The starting design is a 68-residue minibinder that lays two helices against a heme-binding protein from Actinomycetota.

Target sequence: MEIDLALALDMVEAAKRKAVEIGVPMSIAVLDAGANLLAFNRMDGAELAGPNLAVDKAYTSVTNRIATGELRERIAPDGDLPGMNANGSGRYIAFAGGIPCWDGDSVVGAIGVSGGSWDDDQVCALAAIDVFSKACN

Starting binder sequence: QKKKASDKVLQSIARLAVRGFERSGGLPEKSIPAELAARIVLENAADVEETLKKMTPKQRRVLLLYRR

Predicted starting complex, target first:
Amino acid sequence: MEIDLALALDMVEAAKRKAVEIGVPMSIAVLDAGANLLAFNRMDGAELAGPNLAVDKAYTSVTNRIATGELRERIAPDGDLPGMNANGSGRYIAFAGGIPCWDGDSVVGAIGVSGGSWDDDQVCALAAIDVFSKACN
Amino acid sequence: QKKKASDKVLQSIARLAVRGFERSGGLPEKSIPAELAARIVLENAADVEETLKKMTPKQRRVLLLYRR
Repeated sequence: MEIDLALALDMVEAAKRKAVEIGVPMSIAVLDAGANLLAFNRMDGAELAGPNLAVDKAYTSVTNRIATGELRERIAPDGDLPGMNANGSGRYIAFAGGIPCWDGDSVVGAIGVSGGSWDDDQVCALAAIDVFSKACN
Repeated sequence: QKKKASDKVLQSIARLAVRGFERSGGLPEKSIPAELAARIVLENAADVEETLKKMTPKQRRVLLLYRR
């Protein structure tokens, strides 16, 4: 499948609702399979670095087919991707908030969320993935 | 119309449940991300027992900690 604008907006809305529930304003981005920006929202009061980080977390996830919260061990000196975070013109993010959208063996897009702690960003990103998972198949 | 997630999606979310659980120091009540990830896997599996068979032992253990 492809993520269309309607699904991307539903994913952003789910992440925003979770952000309101936990009390942390977020920046939220959904990218398609080609890493094109489909939808983006910055909640009022979200931290200033958030918009770029949200997009770059989604970018990292769609282009590398991995959640950004899983990258720490892999980029360590004894991991299988040492130094990966220096590639991609510095856009690759190795902390939570980015999750790819899998449809079978294909990554068809990604969510990126930034504005809080590791846990906060991950929880909001998972809320968007729940929406994607229910729409997929 | 099927509304259940694919095995690849569920496996990726299960890895995130393990990651959240490990970040909590193995204290399941202290990881909201682990609980949400586990709930998503369990609610979106078409067949929970078949899905659990495809998980690693650690993933299975963590998912079962959040089953109610």

The structures and binding changes described here are a computational model's predictions, and none was observed in an experiment.

The binder's first helix runs from a hydrophobic patch to an acidic one. Its K8 and V9 rest against the target's W102, I13 meets the target's I129, and L16 sits among the target's A67, E70 and I99. Binder arginines R15, R19 and R23 form salt bridges with the target's E70, E73 and D119, respectively.

The second helix follows a helix of the target. Binder residues I32, P33, L36, A37 and I40 cover the target's surface around V123 and L126, while R39 and N44 make polar contacts with the target's D130. Every replacement below is in the binder, and each mutant is compared with the baseline, the best design up to that point.

## Mutant 1: P33→Y

With P33→Y, in the second helix, predicted binding is weaker. The proline fits against the target's D119, Q122 and V123, whereas the model cannot place the tyrosine mutant reliably. A large aromatic ring may be too much for a spot where the helices lie close together. The starting design remains the baseline.

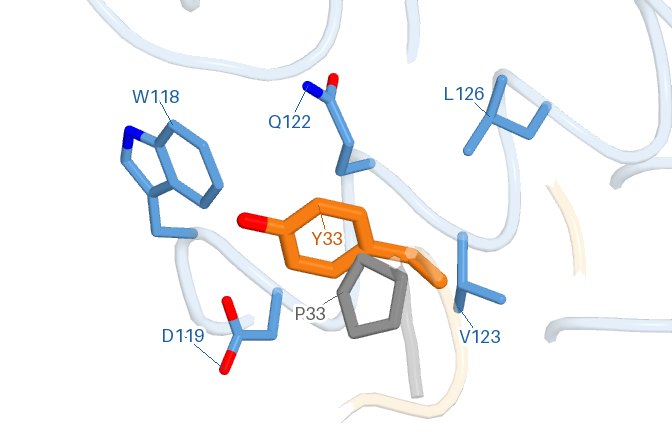
P33→Y beside the target's D119, Q122 and V123, with the old side chain in gray, the new one in orange and target residues in blue. Throughout, dashed lines are the polar contacts of just the one model drawn; some don't hold up in repeat predictions, and the text doesn't count them.

## Mutant 2: L36→R

One turn along, L36→R underperforms in silico and is dropped. Leucine covers the target's V123 and L126, both nonpolar, and with arginine no dependable arrangement of the complex emerges. The likely cost is putting a charged group on a surface that cannot replace the water around it.

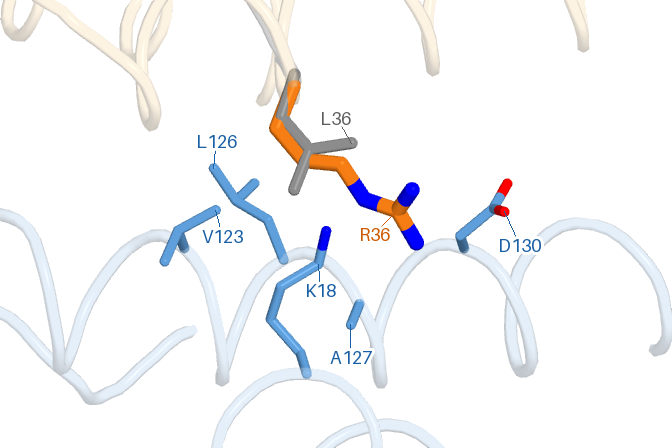
L36→R with the target's K18, V123, L126, A127 and D130.

## Mutant 3: L16→R

The replacement L16→R, in the first helix, makes the design far less likely to bind, by the model. Leucine nestles against the target's A67, E70 and I99. The mutant's position on the target is uncertain, but arginine is plausibly too long and too polar for this largely hydrophobic spot. Leucine stays.

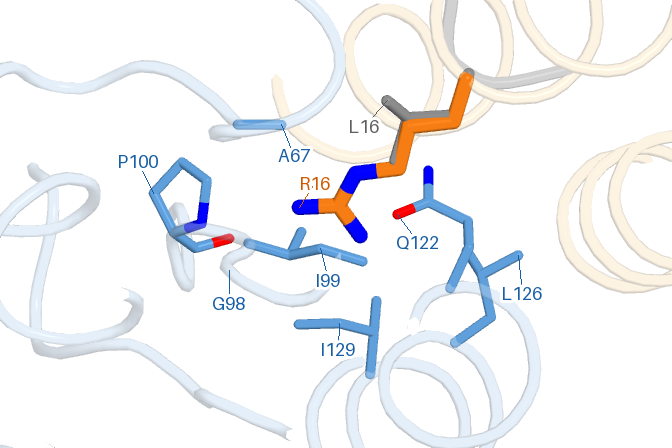
The L16→R mutant laid onto the baseline's pose, near the target's A67, I99, Q122 and L126.

## Mutant 4: K8→M

K8→M, early in the first helix, leaves predicted binding about the same. Lysine lies against the target's W102 and G104; methionine keeps W102 and exchanges G104 for D105. Elsewhere, binder L36 gains the target's A127, and binder R19 loses its hydrogen bond to the backbone of the target's G69. Either flexible chain seems able to lie on the tryptophan, and the baseline is unchanged.

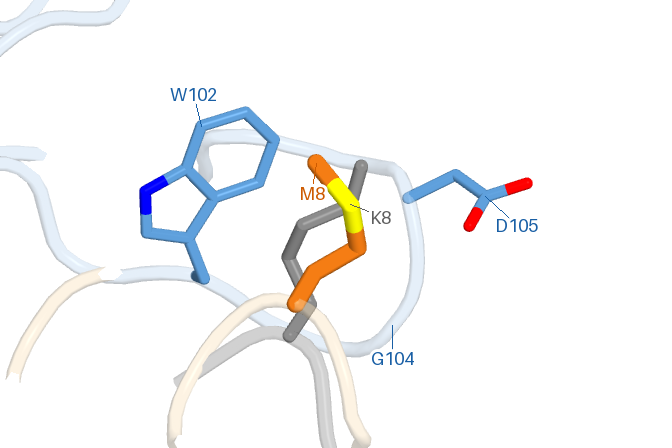
K8→M next to the target's W102, G104 and D105.

## Mutant 5: K2→F

In the N-terminal loop, K2→F performs on a par with the baseline in silico. Lysine only grazes the target's N137, and phenylalanine finds no lasting partner. Binder R19 again loses its bond to the target's G69. An aromatic ring presumably adds little without a surface to settle on, and it is not kept.

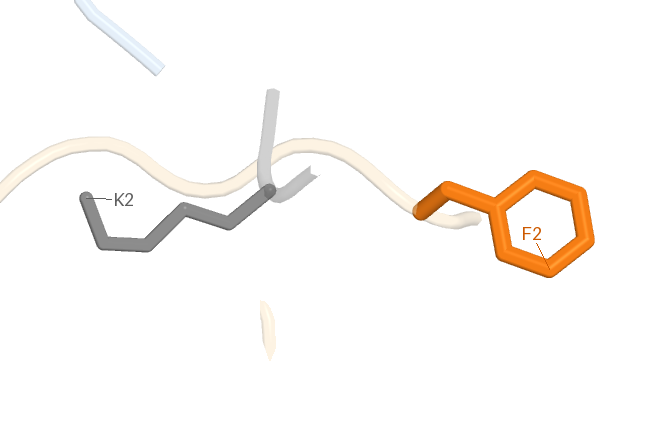
K2→F with the old binder laid onto the new pose and no target residue near enough to draw.

## Mutant 6: K8→N

With K8→N, the design is about as likely to bind as before, by the model. The shorter asparagine merely brushes the target's W102, G104 and D105, giving up lysine's closer fit. Binder L36 picks up the target's A127, while binder I13 and R19 lose their contacts with the target's I129 and G69, respectively. Lysine's packing appears dispensable, though the baseline stands.

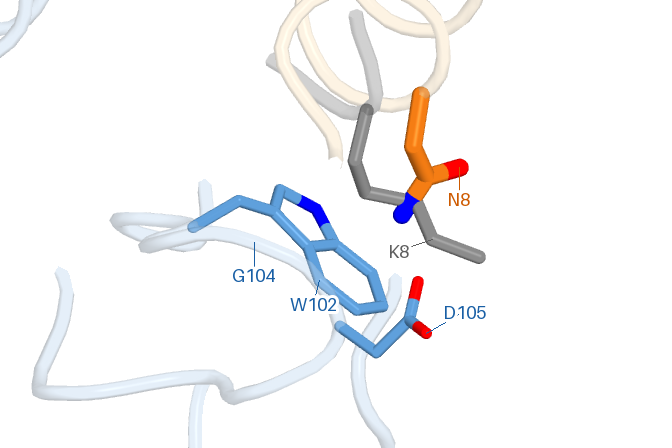
K8→N alongside the target's W102, G104 and D105.

## Mutant 7: K8→I

K8→I brings no clear change in predicted binding. Isoleucine leans on the target's D105 in place of W102 and G104. Binder S12 now meets the target's W102, and binder S6 hydrogen-bonds to the target's D105. Against that, binder I13, R19 and L36 lose contacts with the target's I129, G69 and V123, respectively. The gains and losses may cancel, and the replacement is set aside.

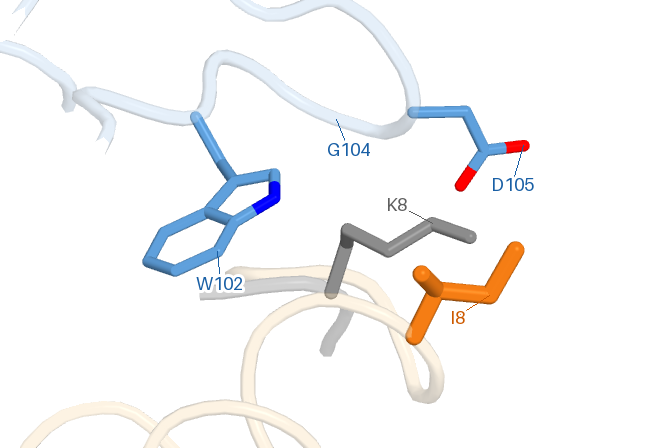
K8→I and the target's W102, G104 and D105.

## Mutant 8: I32→K

I32→K, near the start of the second helix, outperforms the baseline in silico by a wide margin. Isoleucine rests on the target's V123, whereas lysine only skims V123 and nearby I22. Binder K3 and L36 gain contacts with the target's N137 and A127, respectively, and binder R23 loses its salt bridge to the target's D119.

These contacts do not explain so large a gain. One possibility is that lysine suits a partly exposed position beside an acidic target, although it forms no salt bridge. K32 is carried forward in the new baseline.

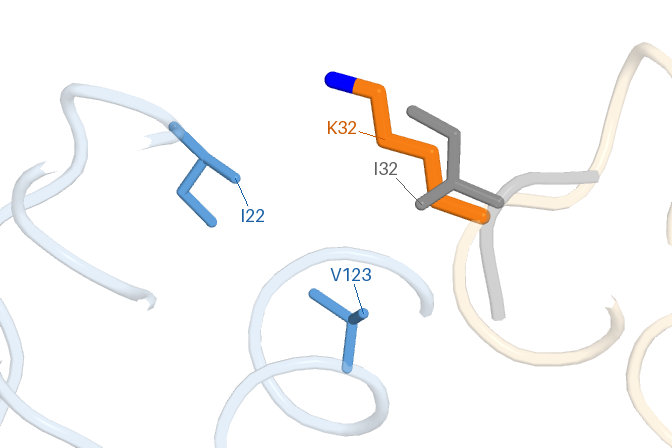
I32→K beside the target's I22 and V123.

## Mutant 9: R19→I

After R19→I, in the first helix, predicted binding holds level with the new baseline. Arginine's salt bridge to the target's E73 gives way to isoleucine lying against the target's E70 and W118. Binder R23 regains its bridge to the target's D119, and binder K3 leaves the target's N137. Nonpolar contact and the restored bridge may make up for the lost charge pair. R19 is retained.

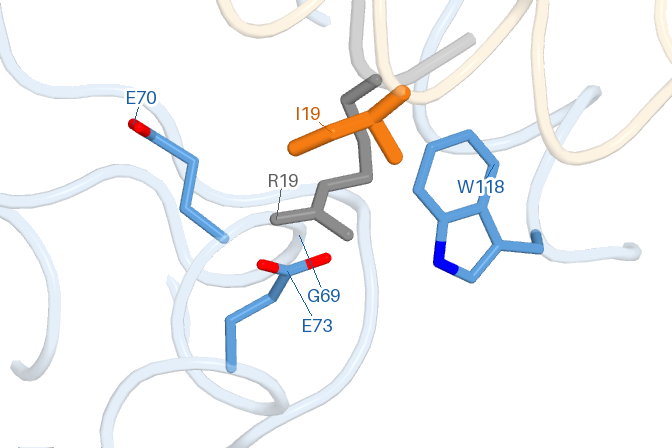
R19→I among the target's G69, E70, E73 and W118.

## Mutant 10: V9→F

With V9→F, in the first helix, predicted binding is far stronger. Valine reaches only the target's W102, while phenylalanine also reaches the target's I129, F132 and S133. The ring probably fills a hydrophobic hollow between a strand and a helix that valine leaves partly empty, gaining aromatic neighbours as it does so.

Other contacts appear as well: binder S6 meets the target's G104, binder R23 pairs with the target's D119, and binder N44 hydrogen-bonds to the target's S133. The baseline now carries both F9 and K32.

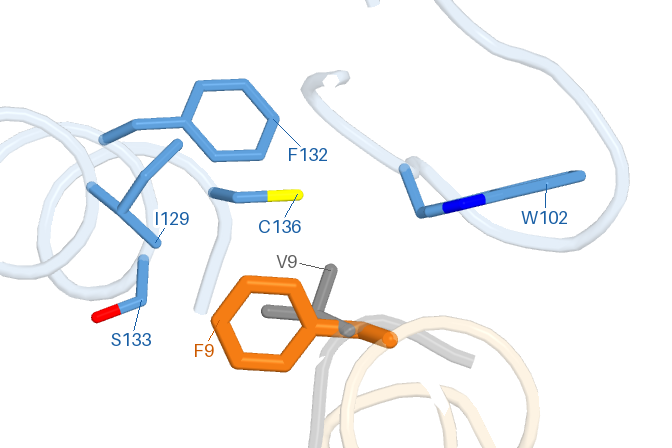
V9→F with the target's W102, I129, F132, S133 and C136.

## Mutant 11: P33→A

P33→A roughly matches the baseline in silico. Alanine keeps proline's contacts with the target's Q122 and V123, and its backbone, which has the amide hydrogen that proline lacks, bonds to the target's D119. Binder S31 also bonds to that aspartate, while binder R23 loses its bridge to it. Binder R19 shifts from the target's W118 to G69, and binder K32 settles against the target's I22. A small residue seems to fit here without a net benefit, so proline stays.

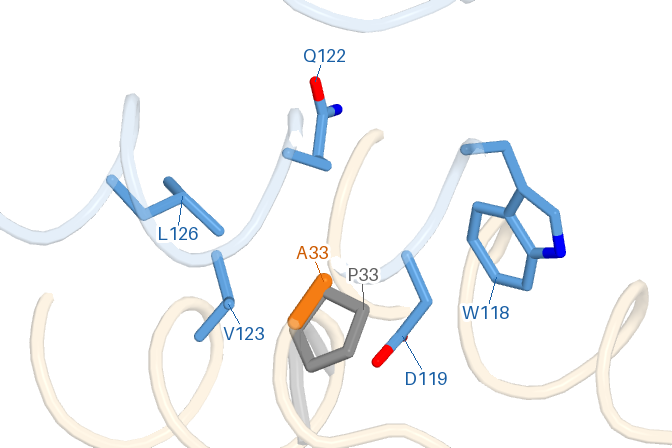
P33→A near the target's W118, D119, Q122, V123 and L126.

## Mutant 12: R23→G

Late in the first helix, R23→G leaves the design less likely to bind, by the model. Arginine lies on the target's W118 and pairs with the target's D119, and glycine sustains neither contact. Other mutants lose that salt bridge without falling behind, so the cost may come more from uncovering the tryptophan or from glycine's tendency to loosen a helix. The replacement is discarded.

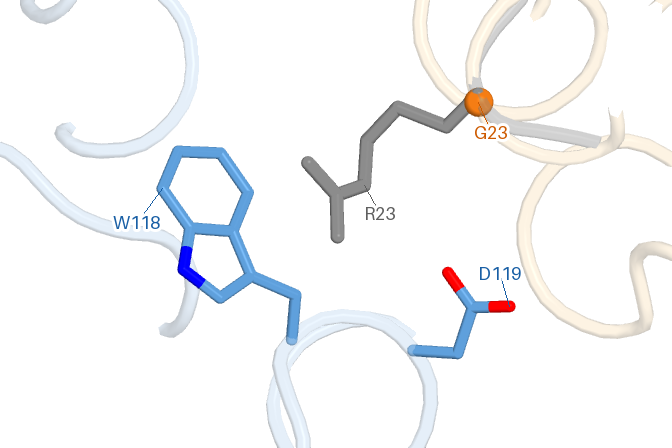
R23→G beside the target's W118 and D119.

## Mutant 13: K8→N

K8→N, now made alongside F9 and K32, has little effect on predicted binding. In this baseline lysine contacts only the target's W102. Asparagine keeps that contact and adds hydrogen bonds to the target's D105 and G104 backbone. Such bonds on an exposed loop probably just replace bonds to water, and the mutant is not adopted.

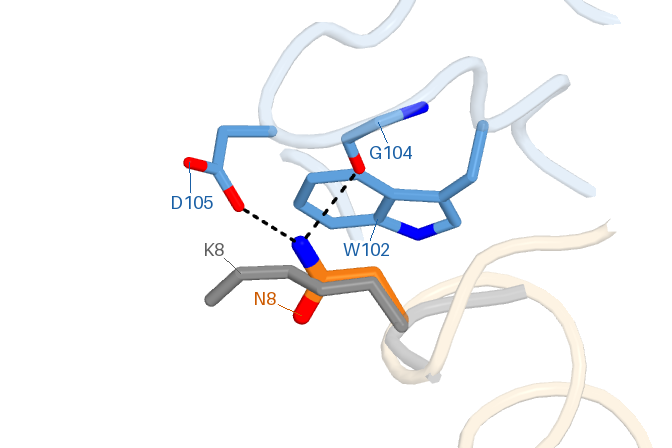
K8→N shown with the target's W102, G104 and D105.

## Mutant 14: I13→V

Shortening a first-helix side chain with I13→V gives a near tie in silico. Isoleucine by now makes only glancing contact with the target's I99, L126 and I129, and valine stays in light touch with the latter two. The extra carbon appears to contribute little. The baseline keeps I13.

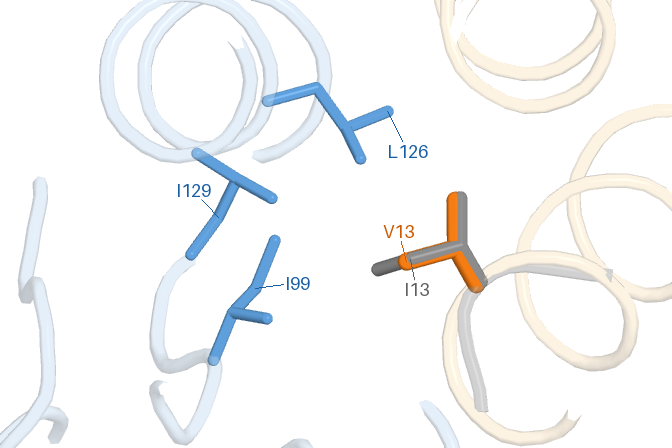
I13→V facing the target's I99, L126 and I129.

## Mutant 15: K4→H

The K4→H mutant is about as likely to bind as the baseline, by the model. Both side chains sit in the N-terminal loop and just reach the target's N137, which suggests that lysine's charge matters little here. Histidine is not carried forward.

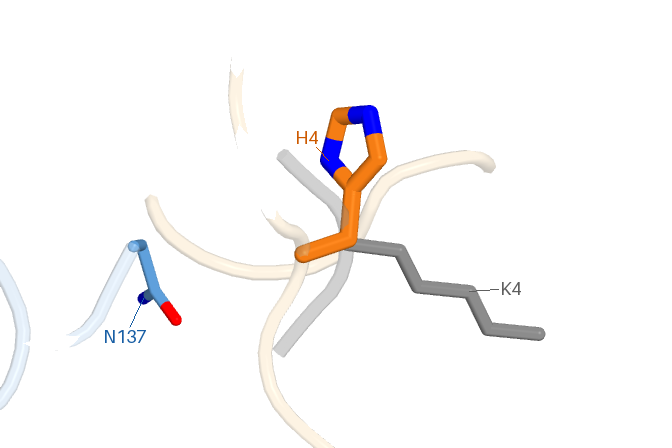
K4→H near the target's N137.

## Mutant 16: L16→I

With L16→I, predicted binding is essentially unchanged. Isoleucine keeps the target's A67 and I99, loses its E70, and reaches its Q122 and L126. Set beside the arginine result, this suggests that the site needs a hydrophobic residue of about this size but tolerates different branching. Leucine remains in the baseline.

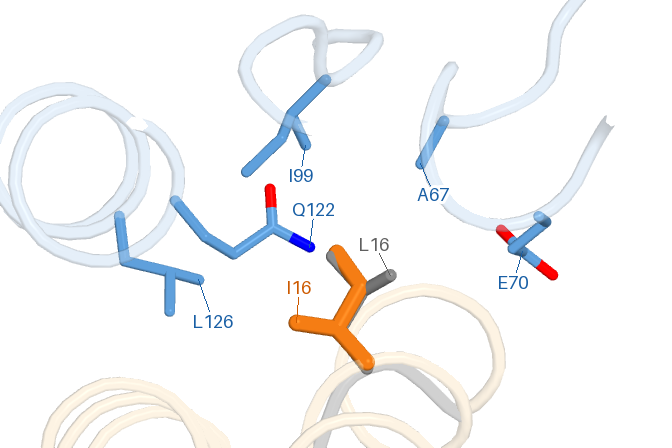
L16→I among the target's A67, E70, I99, Q122 and L126.

## Mutant 17: K4→N

K4→N neither outperforms nor underperforms appreciably in silico. Lysine's faint contact with the target's N137 disappears, and asparagine makes no consistent contact of its own. That touch seems to be worth little, and the baseline stays as it is.

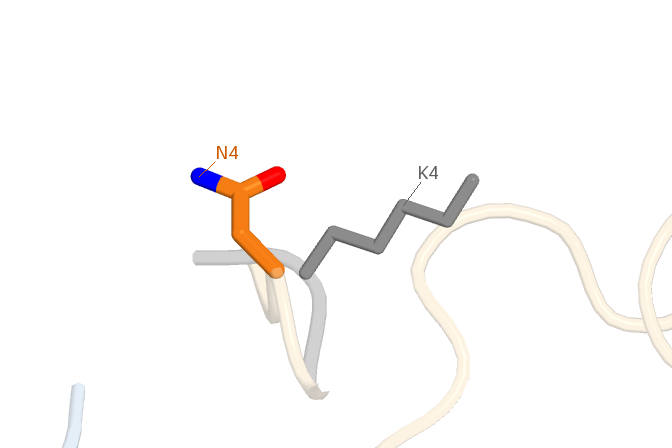
K4→N, with no target residue close enough to be shown.

## Mutant 18: K4→S

For K4→S, predicted binding stays about where it was. Serine, like lysine, scarcely meets the target's N137, and it is not kept. The similar results for histidine, asparagine and serine imply that this position lies outside the working interface.

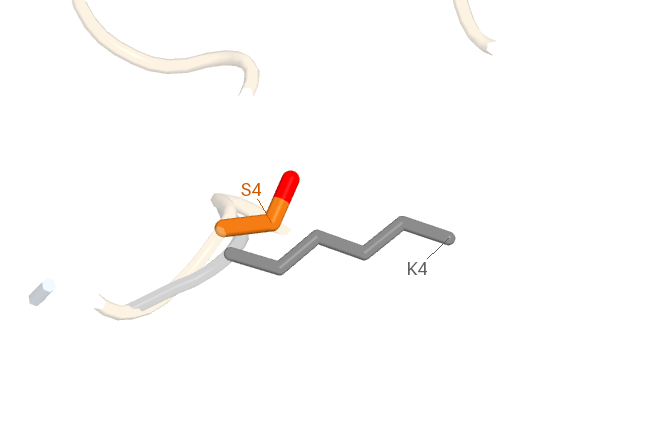
K4→S, with no target residue within drawing range.

## Mutant 19: P33→I

P33→I leaves the design about equally likely to bind, by the model. Isoleucine retains proline's contacts with the target's D119, Q122 and V123 and adds the target's W118 and L126, but binder L36 comes away from the target's V123. The added bulk may gain contact at a neighbour's expense, and proline is retained.

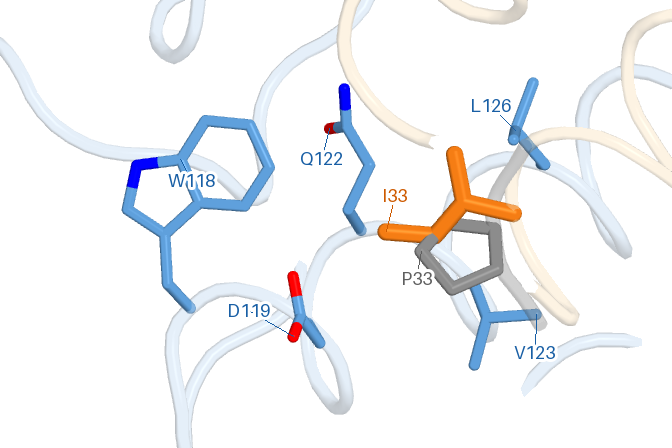
P33→I against the target's W118, D119, Q122, V123 and L126.

## The resulting design

The best design overall carries I32→K and V9→F. Its predicted binding is far stronger than the starting design's, and the model is confident about its interface.

Final binder sequence: QKKKASDKFLQSIARLAVRGFERSGGLPEKSKPAELAARIVLENAADVEETLKKMTPKQRRVLLLYRR

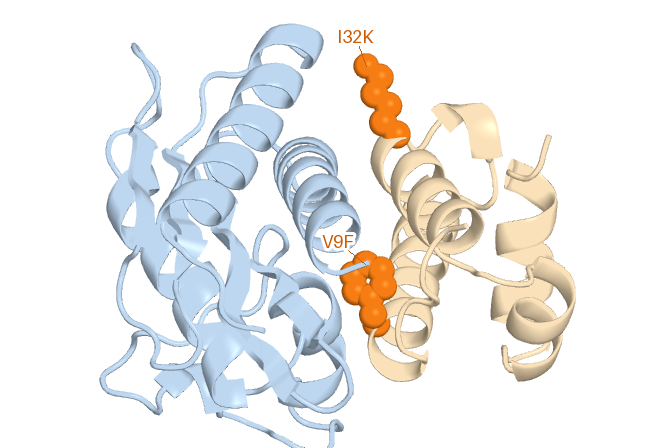
The whole final complex, with the target in pale blue, the binder in pale orange and the side chains that differ from the start as orange spheres.

## What this target wants

The predictions favor a hydrophobic centre with basic residues along its edge. On the binder's first helix, that means phenylalanine at position 9, reaching the target's W102, I129 and F132, and leucine or isoleucine at 16, against the target's A67 and I99. Arginine is preferred to glycine at 23, beside the target's W118 and D119, while position 19 accepts arginine or isoleucine. Binder R15 pairs with the target's E70 in both the starting and final designs, but its contribution is untested.

On the second helix, the model favors leucine at 36 over the target's V123 and L126, and accepts proline, alanine or isoleucine at 33. It much prefers lysine to isoleucine at 32, for reasons the contacts leave open. Binder A37 and I40 also cover the target's L126, though neither is varied.

The replacements to avoid, by these predictions, are arginine at the hydrophobic positions 16 and 36, tyrosine at 33 and glycine at 23. Those tried at binder positions 2, 4, 8 and 13 make little difference, even when they add hydrogen bonds, so a new contact alone is no reason to expect stronger binding.